The target is a flavodoxin-like domain-containing protein from Anaerobiospirillum.

Target sequence: MSHILIAYFSRADENYYTGGIRSVTVGNTAKVALALSALTHGQLFEIKRVQPYPHNYHQCTSEAQIELNHNARPDIVSDIDVSAYDVLFLGYPMWWGTMPLPVFTFLERHQTDLAGKDVYPFCTHEGSGFGHSLSDLKRLLPQSHLKTGFEVYGHVAQENLSAKQKQLQAFAAQVR

Starting binder sequence: MTAEERREEIRRLAGEFKGELRAFAARAETPAQKRFVARFVREFDAAETDEEKRDVVYRFPMG

The predicted pose of the binder on its target:
Amino acid sequence: MSHILIAYFSRADENYYTGGIRSVTVGNTAKVALALSALTHGQLFEIKRVQPYPHNYHQCTSEAQIELNHNARPDIVSDIDVSAYDVLFLGYPMWWGTMPLPVFTFLERHQTDLAGKDVYPFCTHEGSGFGHSLSDLKRLLPQSHLKTGFEVYGHVAQENLSAKQKQLQAFAAQVR
Amino acid sequence: MTAEERREEIRRLAGEFKGELRAFAARAETPAQKRFVARFVREFDAAETDEEKRDVVYRFPMG
Repeated sequence: MSHILIAYFSRADENYYTGGIRSVTVGNTAKVALALSALTHGQLFEIKRVQPYPHNYHQCTSEAQIELNHNARPDIVSDIDVSAYDVLFLGYPMWWGTMPLPVFTFLERHQTDLAGKDVYPFCTHEGSGFGHSLSDLKRLLPQSHLKTGFEVYGHVAQENLSAKQKQLQAFAAQVR
Repeated sequence: MTAEERREEIRRLAGEFKGELRAFAARAETPAQKRFVARFVREFDAAETDEEKRDVVYRFPMG
């Protein structure tokens, strides 16, 4: 039996969906992580920046871009002993074509403990798919085994995740 | 918001968006990064209505 970690970054508050900006109480990626936890019984771990991102959508996109341009590694609130797990599911929303910078902080902190382990990425987006995040993951985790991922529109994650149940189940079933 | 105010907002956003895209494109080093930028340039240029252009501008940064 594999010991499964589901590490994810997610942001509630104002998010963009076709038709406008809406405030949500549970972020798009968190919705997927919770469903995945129900399927796998994996341990959930939320990656959170110490200083919360702004609630306002446009302020958050600007702050995220500044972090990307400066190649920042913002501090994260807590940590987890990754060595205790055999498998990582890694979840993130697509921010400026890649993962939010707190995810980079988490991954760099645990590179050694992730060596040789299977990594299953999942993301939420509004049209980018995985962007260049898979390329970034290969560079950050060169000794890990990057497996086939799962991607879904953020609005689908919020409103109709059940429409992707078969795909999510197949994604989870890669881990035996 | 009046129709004129909305049009002016979209024009401002389009200008900011072009600036951000140029800055991002100048920093793109890998083929994957370049493909990401090129995709949104094409989507923005192909968008026919103010509302479609606004959608591209708003969803490009984040999902």

All structures and binding effects described here are computed predictions, not measurements.

The first mutant combines E20N, F24L, R59E and G63A. Binder Arg59 packs against target Tyr16 and Glu126 and hydrogen-bonds to the Glu126 backbone, while the other mutated residues only graze the target. Predicted affinity decreases, and no reliable binding mode emerges. Placing a negative charge beside Glu126 may contribute.

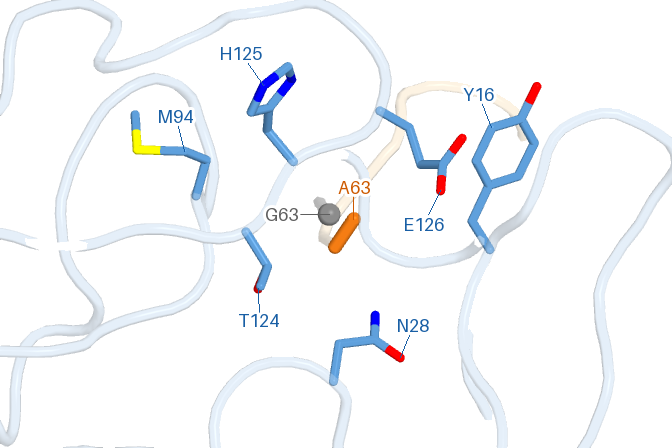
G63A near target Met94, His125 and Glu126, with the old side chain in gray, the new one in orange and target residues in blue. In every panel, a dashed line is a polar contact in that particular model; a bond that most other predictions lack is treated as absent in the text.

The starting design, still the current lead, next receives A32S, D55A, P61L and M62A. Ala32 touches target His132, and Asp55 hydrogen-bonds to target Tyr16 and Thr18. In the binder's terminal loop, Pro61 rests on target Thr61 and Trp96, and Met62 on Tyr57, Cys60, Thr61 and Trp95. The set is predicted to impair binding, leaving the binder's placement uncertain. Alanine can probably replace neither the hydrogen bonds of Asp55 nor the bulk of Met62.

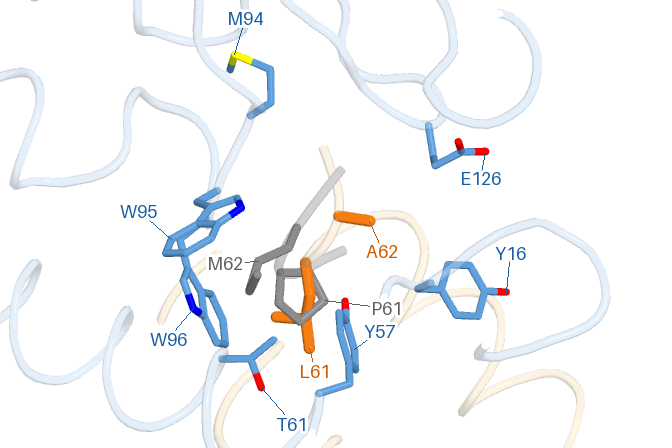
M62A and P61L near target Tyr57, Thr61, Trp95 and Trp96.

R59L and M62E replace the arginine beside target Glu126 and the methionine against target Tyr57 and Trp95. This mutant is predicted to bind more weakly and has no dependable pose. Leucine lacks a side-chain hydrogen-bond donor, and a carboxylate likely suits the aromatic surroundings of position 62 poorly.

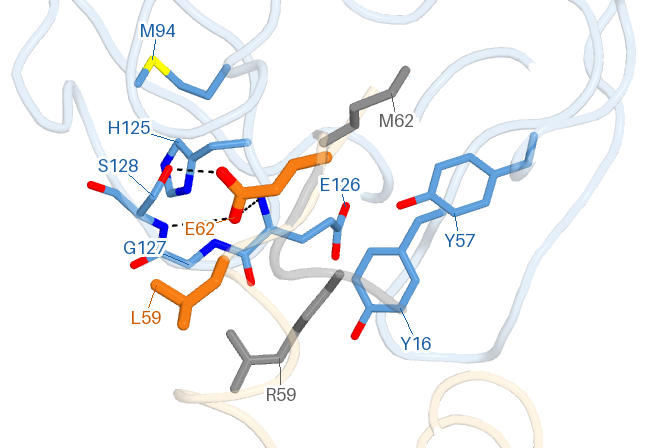
M62E and R59L near target Tyr16, Tyr57 and Glu126.

R27H and D55G alter hydrogen-bonding residues: Arg27, in the first helix, bonds to target Asn69, and Asp55, in the third, to Tyr16 and Thr18. The pair is predicted to destabilize the complex, whose geometry becomes unclear. Histidine may be too short, and glycine both removes the carboxylate and tends to loosen helices.

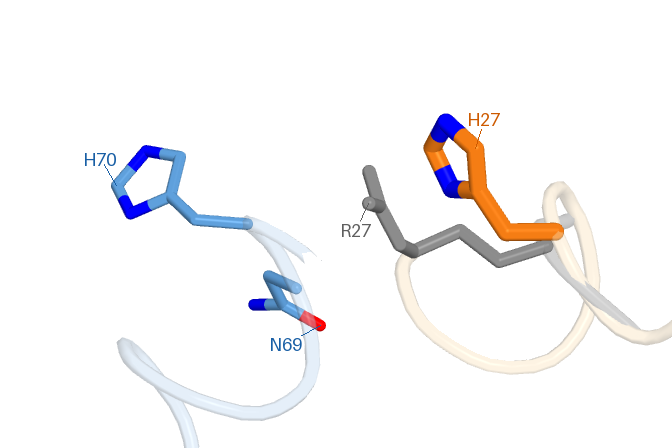
R27H near target Asn69 and His70, overlaid on the lead's pose.

E20Y and F36L change a marginal glutamate near target Gln65 and a second-helix phenylalanine lying on target Trp96, Gly97 and Ser128. Predicted affinity falls, with no convincing docked arrangement. Leucine may cover this patch less well than a flat ring.

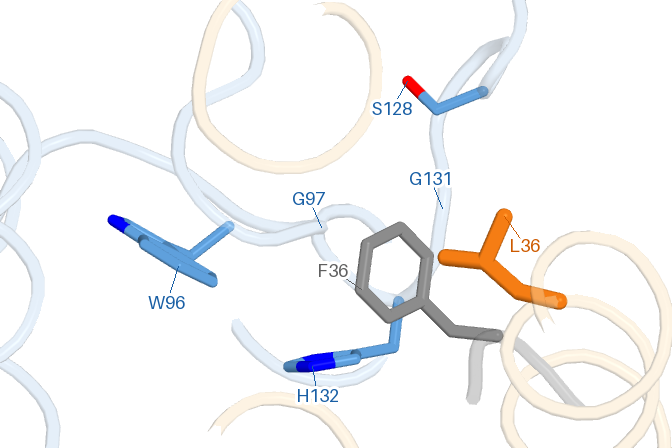
F36L near target Trp96, Gly97 and Ser128.

R27N shortens the partner of target Asn69, while Y58W enlarges a tyrosine that packs on target Tyr16 and His58 and bonds through its backbone to Tyr57. Binding is predicted to weaken, and the pose is unresolved. Lost reach at 27 or crowding at 58 could be responsible.

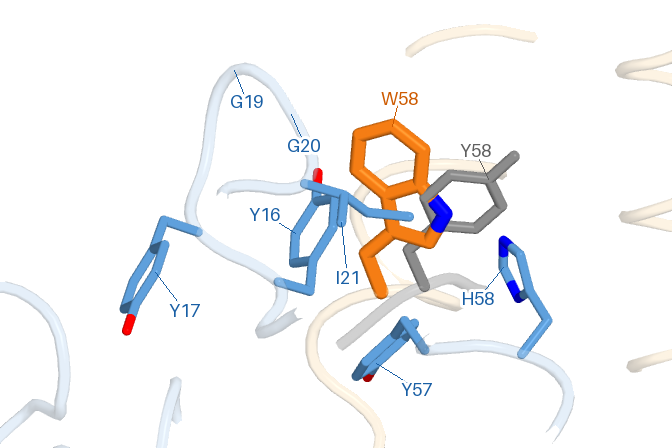
Y58W near target Tyr16, Tyr57 and His58, overlaid on the lead's pose.

T30E changes a loop residue with no steady target contact, and F36W the ring over target Trp96, Gly97 and Ser128. Together they are predicted to stabilize the complex, and this mutant becomes the current lead. Glu30 hydrogen-bonds to target Ser135. Trp36 keeps the old packing, extends to Gly131 and hydrogen-bonds to Ser128, while binder Phe24 settles against Trp96. The indole's broad face and NH group plausibly suit this glycine- and serine-rich surface, though either mutation could account for the gain.

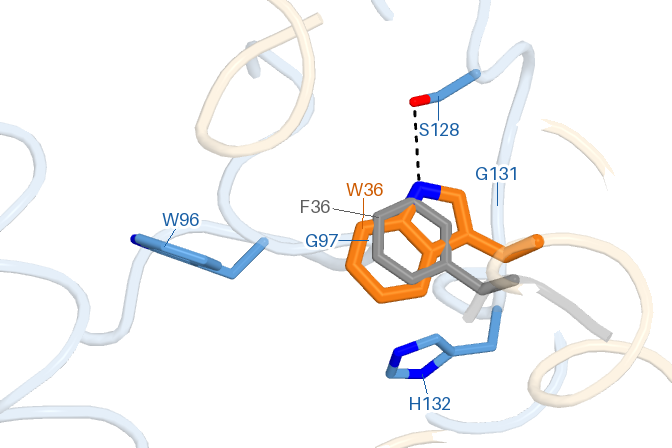
F36W near target Trp96, Gly97, Ser128 and Gly131.

F60V and P61S replace neighbors that both pack on target Trp96, with Pro61 also bonding to it backbone to backbone. The mutant is predicted to bind more weakly. Ser61 preserves the proline's contacts, but Val60 trades packing for a backbone hydrogen bond. Binder Phe17 and Glu20 gain contacts, while Phe24, Ala32 and Trp36 lose some. Valine may be too short to cover Trp96, and serine may leave the loop too flexible.

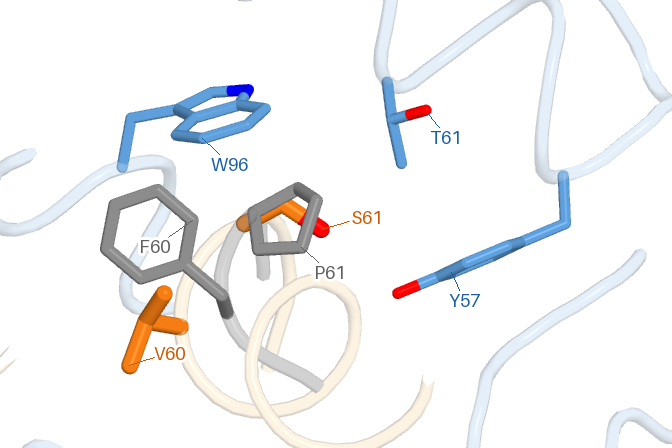
P61S and F60V near target Tyr57, Thr61 and Trp96.

F24M, Q33Y, M62S and G63I come next. Phe24 touches target Trp96, Gln33 touches His132, and Met62 lies against Tyr57 and Trp95. In the current lead, the backbone of Gly63 hydrogen-bonds to target Glu126, Gly127 and Ser128. The combination is predicted to impair binding and yields no trustworthy pose. Serine probably underfills the site at 62, and isoleucine may hinder the close backbone approach at 63.

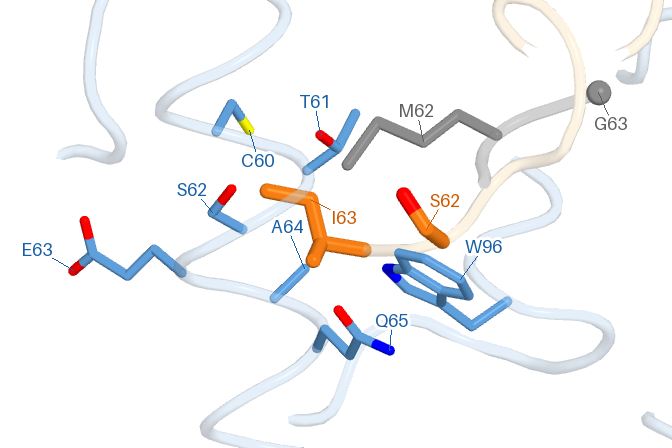
G63I and M62S near target Cys60, Thr61 and Trp96, overlaid on the lead's pose.

K18Y and R35E affect residues with no steady target contact, and accompany F60M, on target Trp96, and M62F, in the site lined by Tyr57, Cys60, Thr61 and Trp95. Predicted affinity increases, and all these mutations are carried forward. Tyr18 and Glu35 remain out of contact, Met60 still packs on Trp96, and Trp36 loses Gly131. Phe62 keeps the methionine's partners and adds target Ala64 and Trp96. Fuller nonpolar packing there is a likely explanation, although M62F is not tested alone.

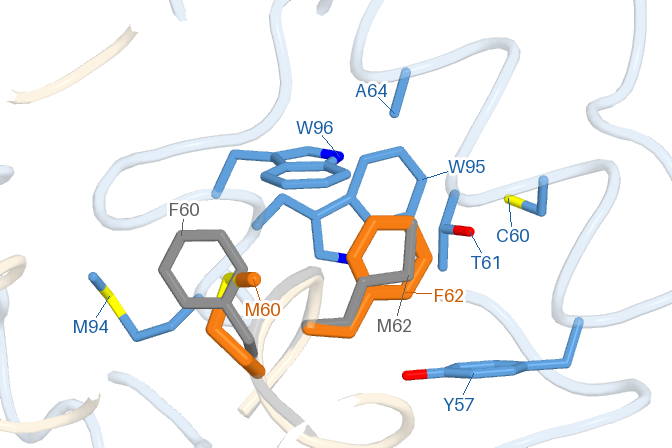
M62F and F60M near target Tyr57, Ala64, Trp95 and Trp96.

A32N enlarges the alanine against target His132, and D55Y replaces the aspartate bonded to target Tyr16 and Thr18. They are predicted to destabilize the complex severely. Asn32 only brushes His132, and Tyr55 leaves its former partners for a glancing contact with target Tyr153. Hydrogen bonds from Glu20 to target Gln65, Glu30 to Ser135 and Trp36 to Ser128 also vanish, suggesting that the whole binder shifts.

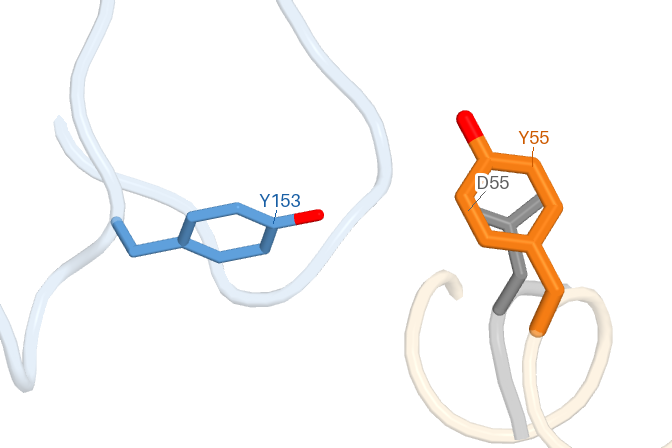
D55Y near target Tyr153, with the lead overlaid on the mutant's pose.

Y58F and R59N modify adjacent residues that pack on target Tyr16 and also touch His58 and Glu126, respectively. Predicted affinity decreases sharply, and the binder cannot be placed reliably. Asparagine likely lacks the reach of arginine toward Glu126. The listed hydrogen bond of Tyr58 uses its backbone, so the role of the lost hydroxyl is unclear.

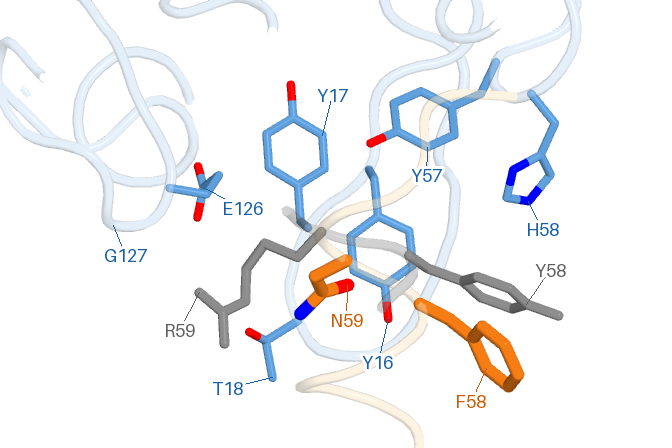
Y58F and R59N near target Tyr16, His58 and Glu126, overlaid on the lead's pose.

F24L, Y58H, P61E and F62Y alter a broad area: Phe24 touches target Leu68 and Trp96, Tyr58 touches Tyr16 and His58, Pro61 touches Thr61 and Trp96, and Phe62 occupies its nonpolar site. This mutant is predicted to bind far more weakly. Leu24 loses Leu68, while binder His58 and Glu61 hydrogen-bond to target Tyr57. Tyr62 gives up Cys60, Thr61, Ala64 and Trp96 and bonds to target Arg11 and Asn15, perhaps because its hydroxyl needs polar partners. Binder Arg27 and Trp36 gain packing, but Trp36 loses its Ser128 bond, and Glu30 loses both Ser135 and a salt bridge to target Arg139.

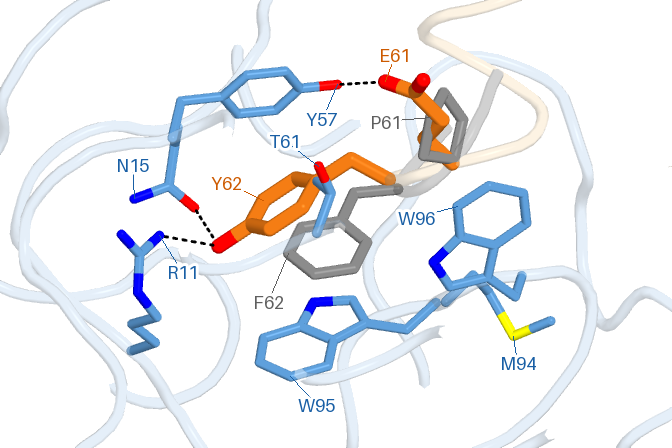
F62Y and P61E near target Arg11, Asn15, Tyr57 and Trp95.

E20D, F40M, R59S and F62M replace the partner of target Gln65, a ring skimming Gly127 and Ser128, the arginine at Glu126 and the phenylalanine against Trp95. They are predicted to impair binding greatly, with no credible pose. Methionine at 62 is tolerated in earlier leads, which casts suspicion on R59S, though losses may add up.

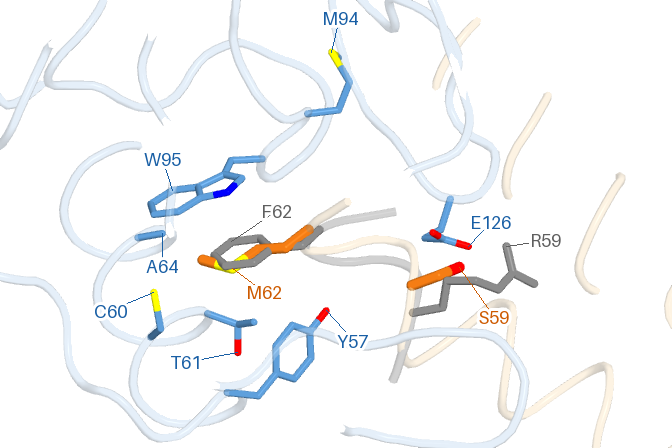
F62M and R59S near target Tyr57, Trp95 and Glu126.

E30D shortens the glutamate that engages target Ser135 and Arg139, and A32P replaces the alanine on His132. The complex is predicted to be less stable. Pro32 still touches His132 and Asp30 still bonds to Ser135, but the salt bridge is gone. Aspartate probably falls short of Arg139, and proline may also strain the helix.

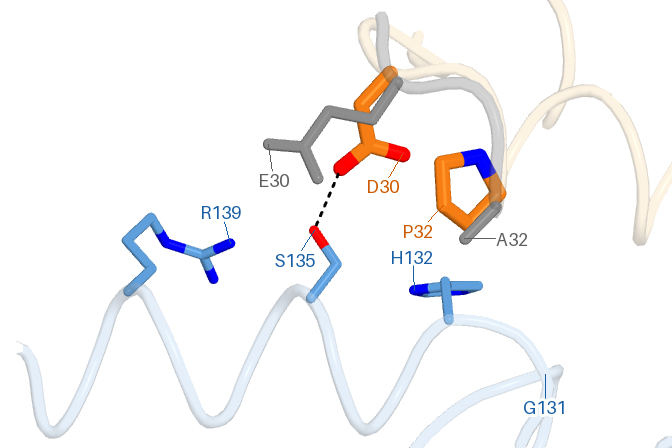
E30D and A32P near target His132, Ser135 and Arg139.

E20R and G63R put arginines in place of the glutamate bonded to target Gln65 and the glycine alongside Glu126, Gly127 and Ser128. Predicted affinity drops steeply. Yet Arg20 bonds to target Thr61 and Gln65 and packs on Trp96, and Arg63 keeps the backbone-to-backbone bonds while packing on Glu126 and Gly127. These contacts do not explain the loss, though confining long, charged side chains can be costly.

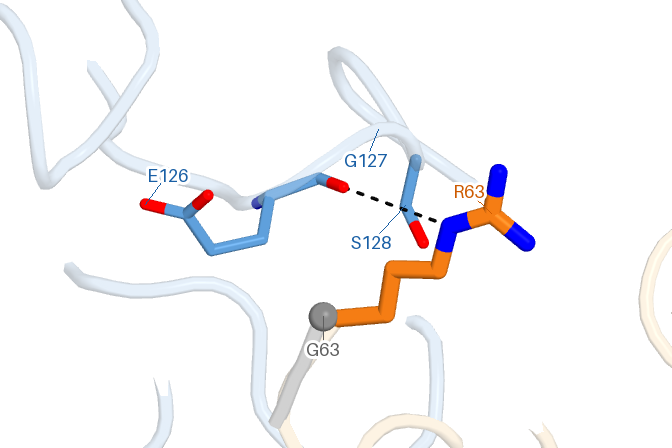
G63R near target Glu126, Gly127 and Ser128.

I10M changes a first-helix residue with no steady target contact, and R39K an arginine that packs on target Gly127 and bonds to its backbone. The pair is predicted to improve binding and is kept. Lys39 makes the same contacts and Met10 stays off the interface, so the reason is not evident.

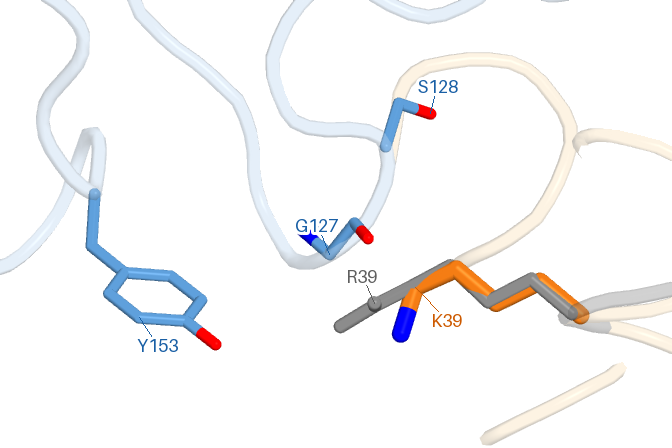
R39K near target Gly127, Ser128 and Tyr153.

This last mutant is the best overall, carrying I10M, K18Y, T30E, R35E, F36W, R39K, F60M and M62F. It has a confidently modelled interface and is predicted to bind far more tightly than the starting design.

Final binder sequence: MTAEERREEMRRLAGEFYGELRAFAARAEEPAQKEWVAKFVREFDAAETDEEKRDVVYRMPFG

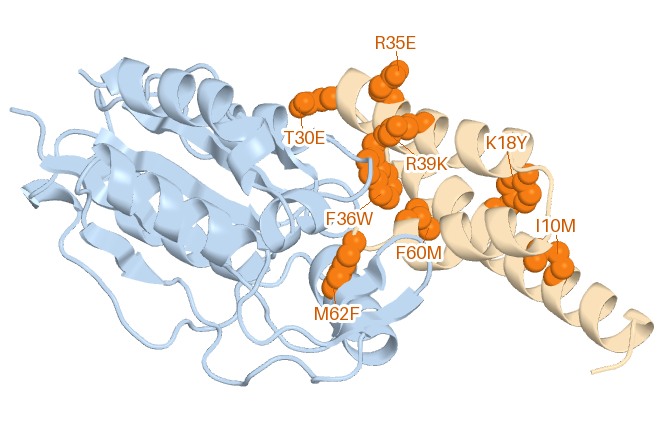
The final complex, with the target in pale blue, the binder in pale orange and side chains that differ from the start as orange spheres.

Because every mutant combines several mutations, preferences at individual positions are inferences. The predictions favor a binder that surrounds target Trp96 with nonpolar side chains: Phe24, Trp36, Met60, Pro61 and Phe62. Tryptophan at 36 also hydrogen-bonds to target Ser128, and phenylalanine at 62 fills the site beside Tyr57 and Trp95. Around this core, they favor a glutamate at 30 that reaches target Ser135 and Arg139, Ala32 and Gln33 against His132, Lys39 at Gly127, and Asp55, Tyr58 and Arg59 around Tyr16, with the arginine extending to Glu126. They disfavor mutants that replace Asp55 or Arg59, shrink the side chains at 36 or 60, put small or polar groups at 62, or add bulk at Gly63, whose backbone pairs with the target loop from Glu126 to Ser128.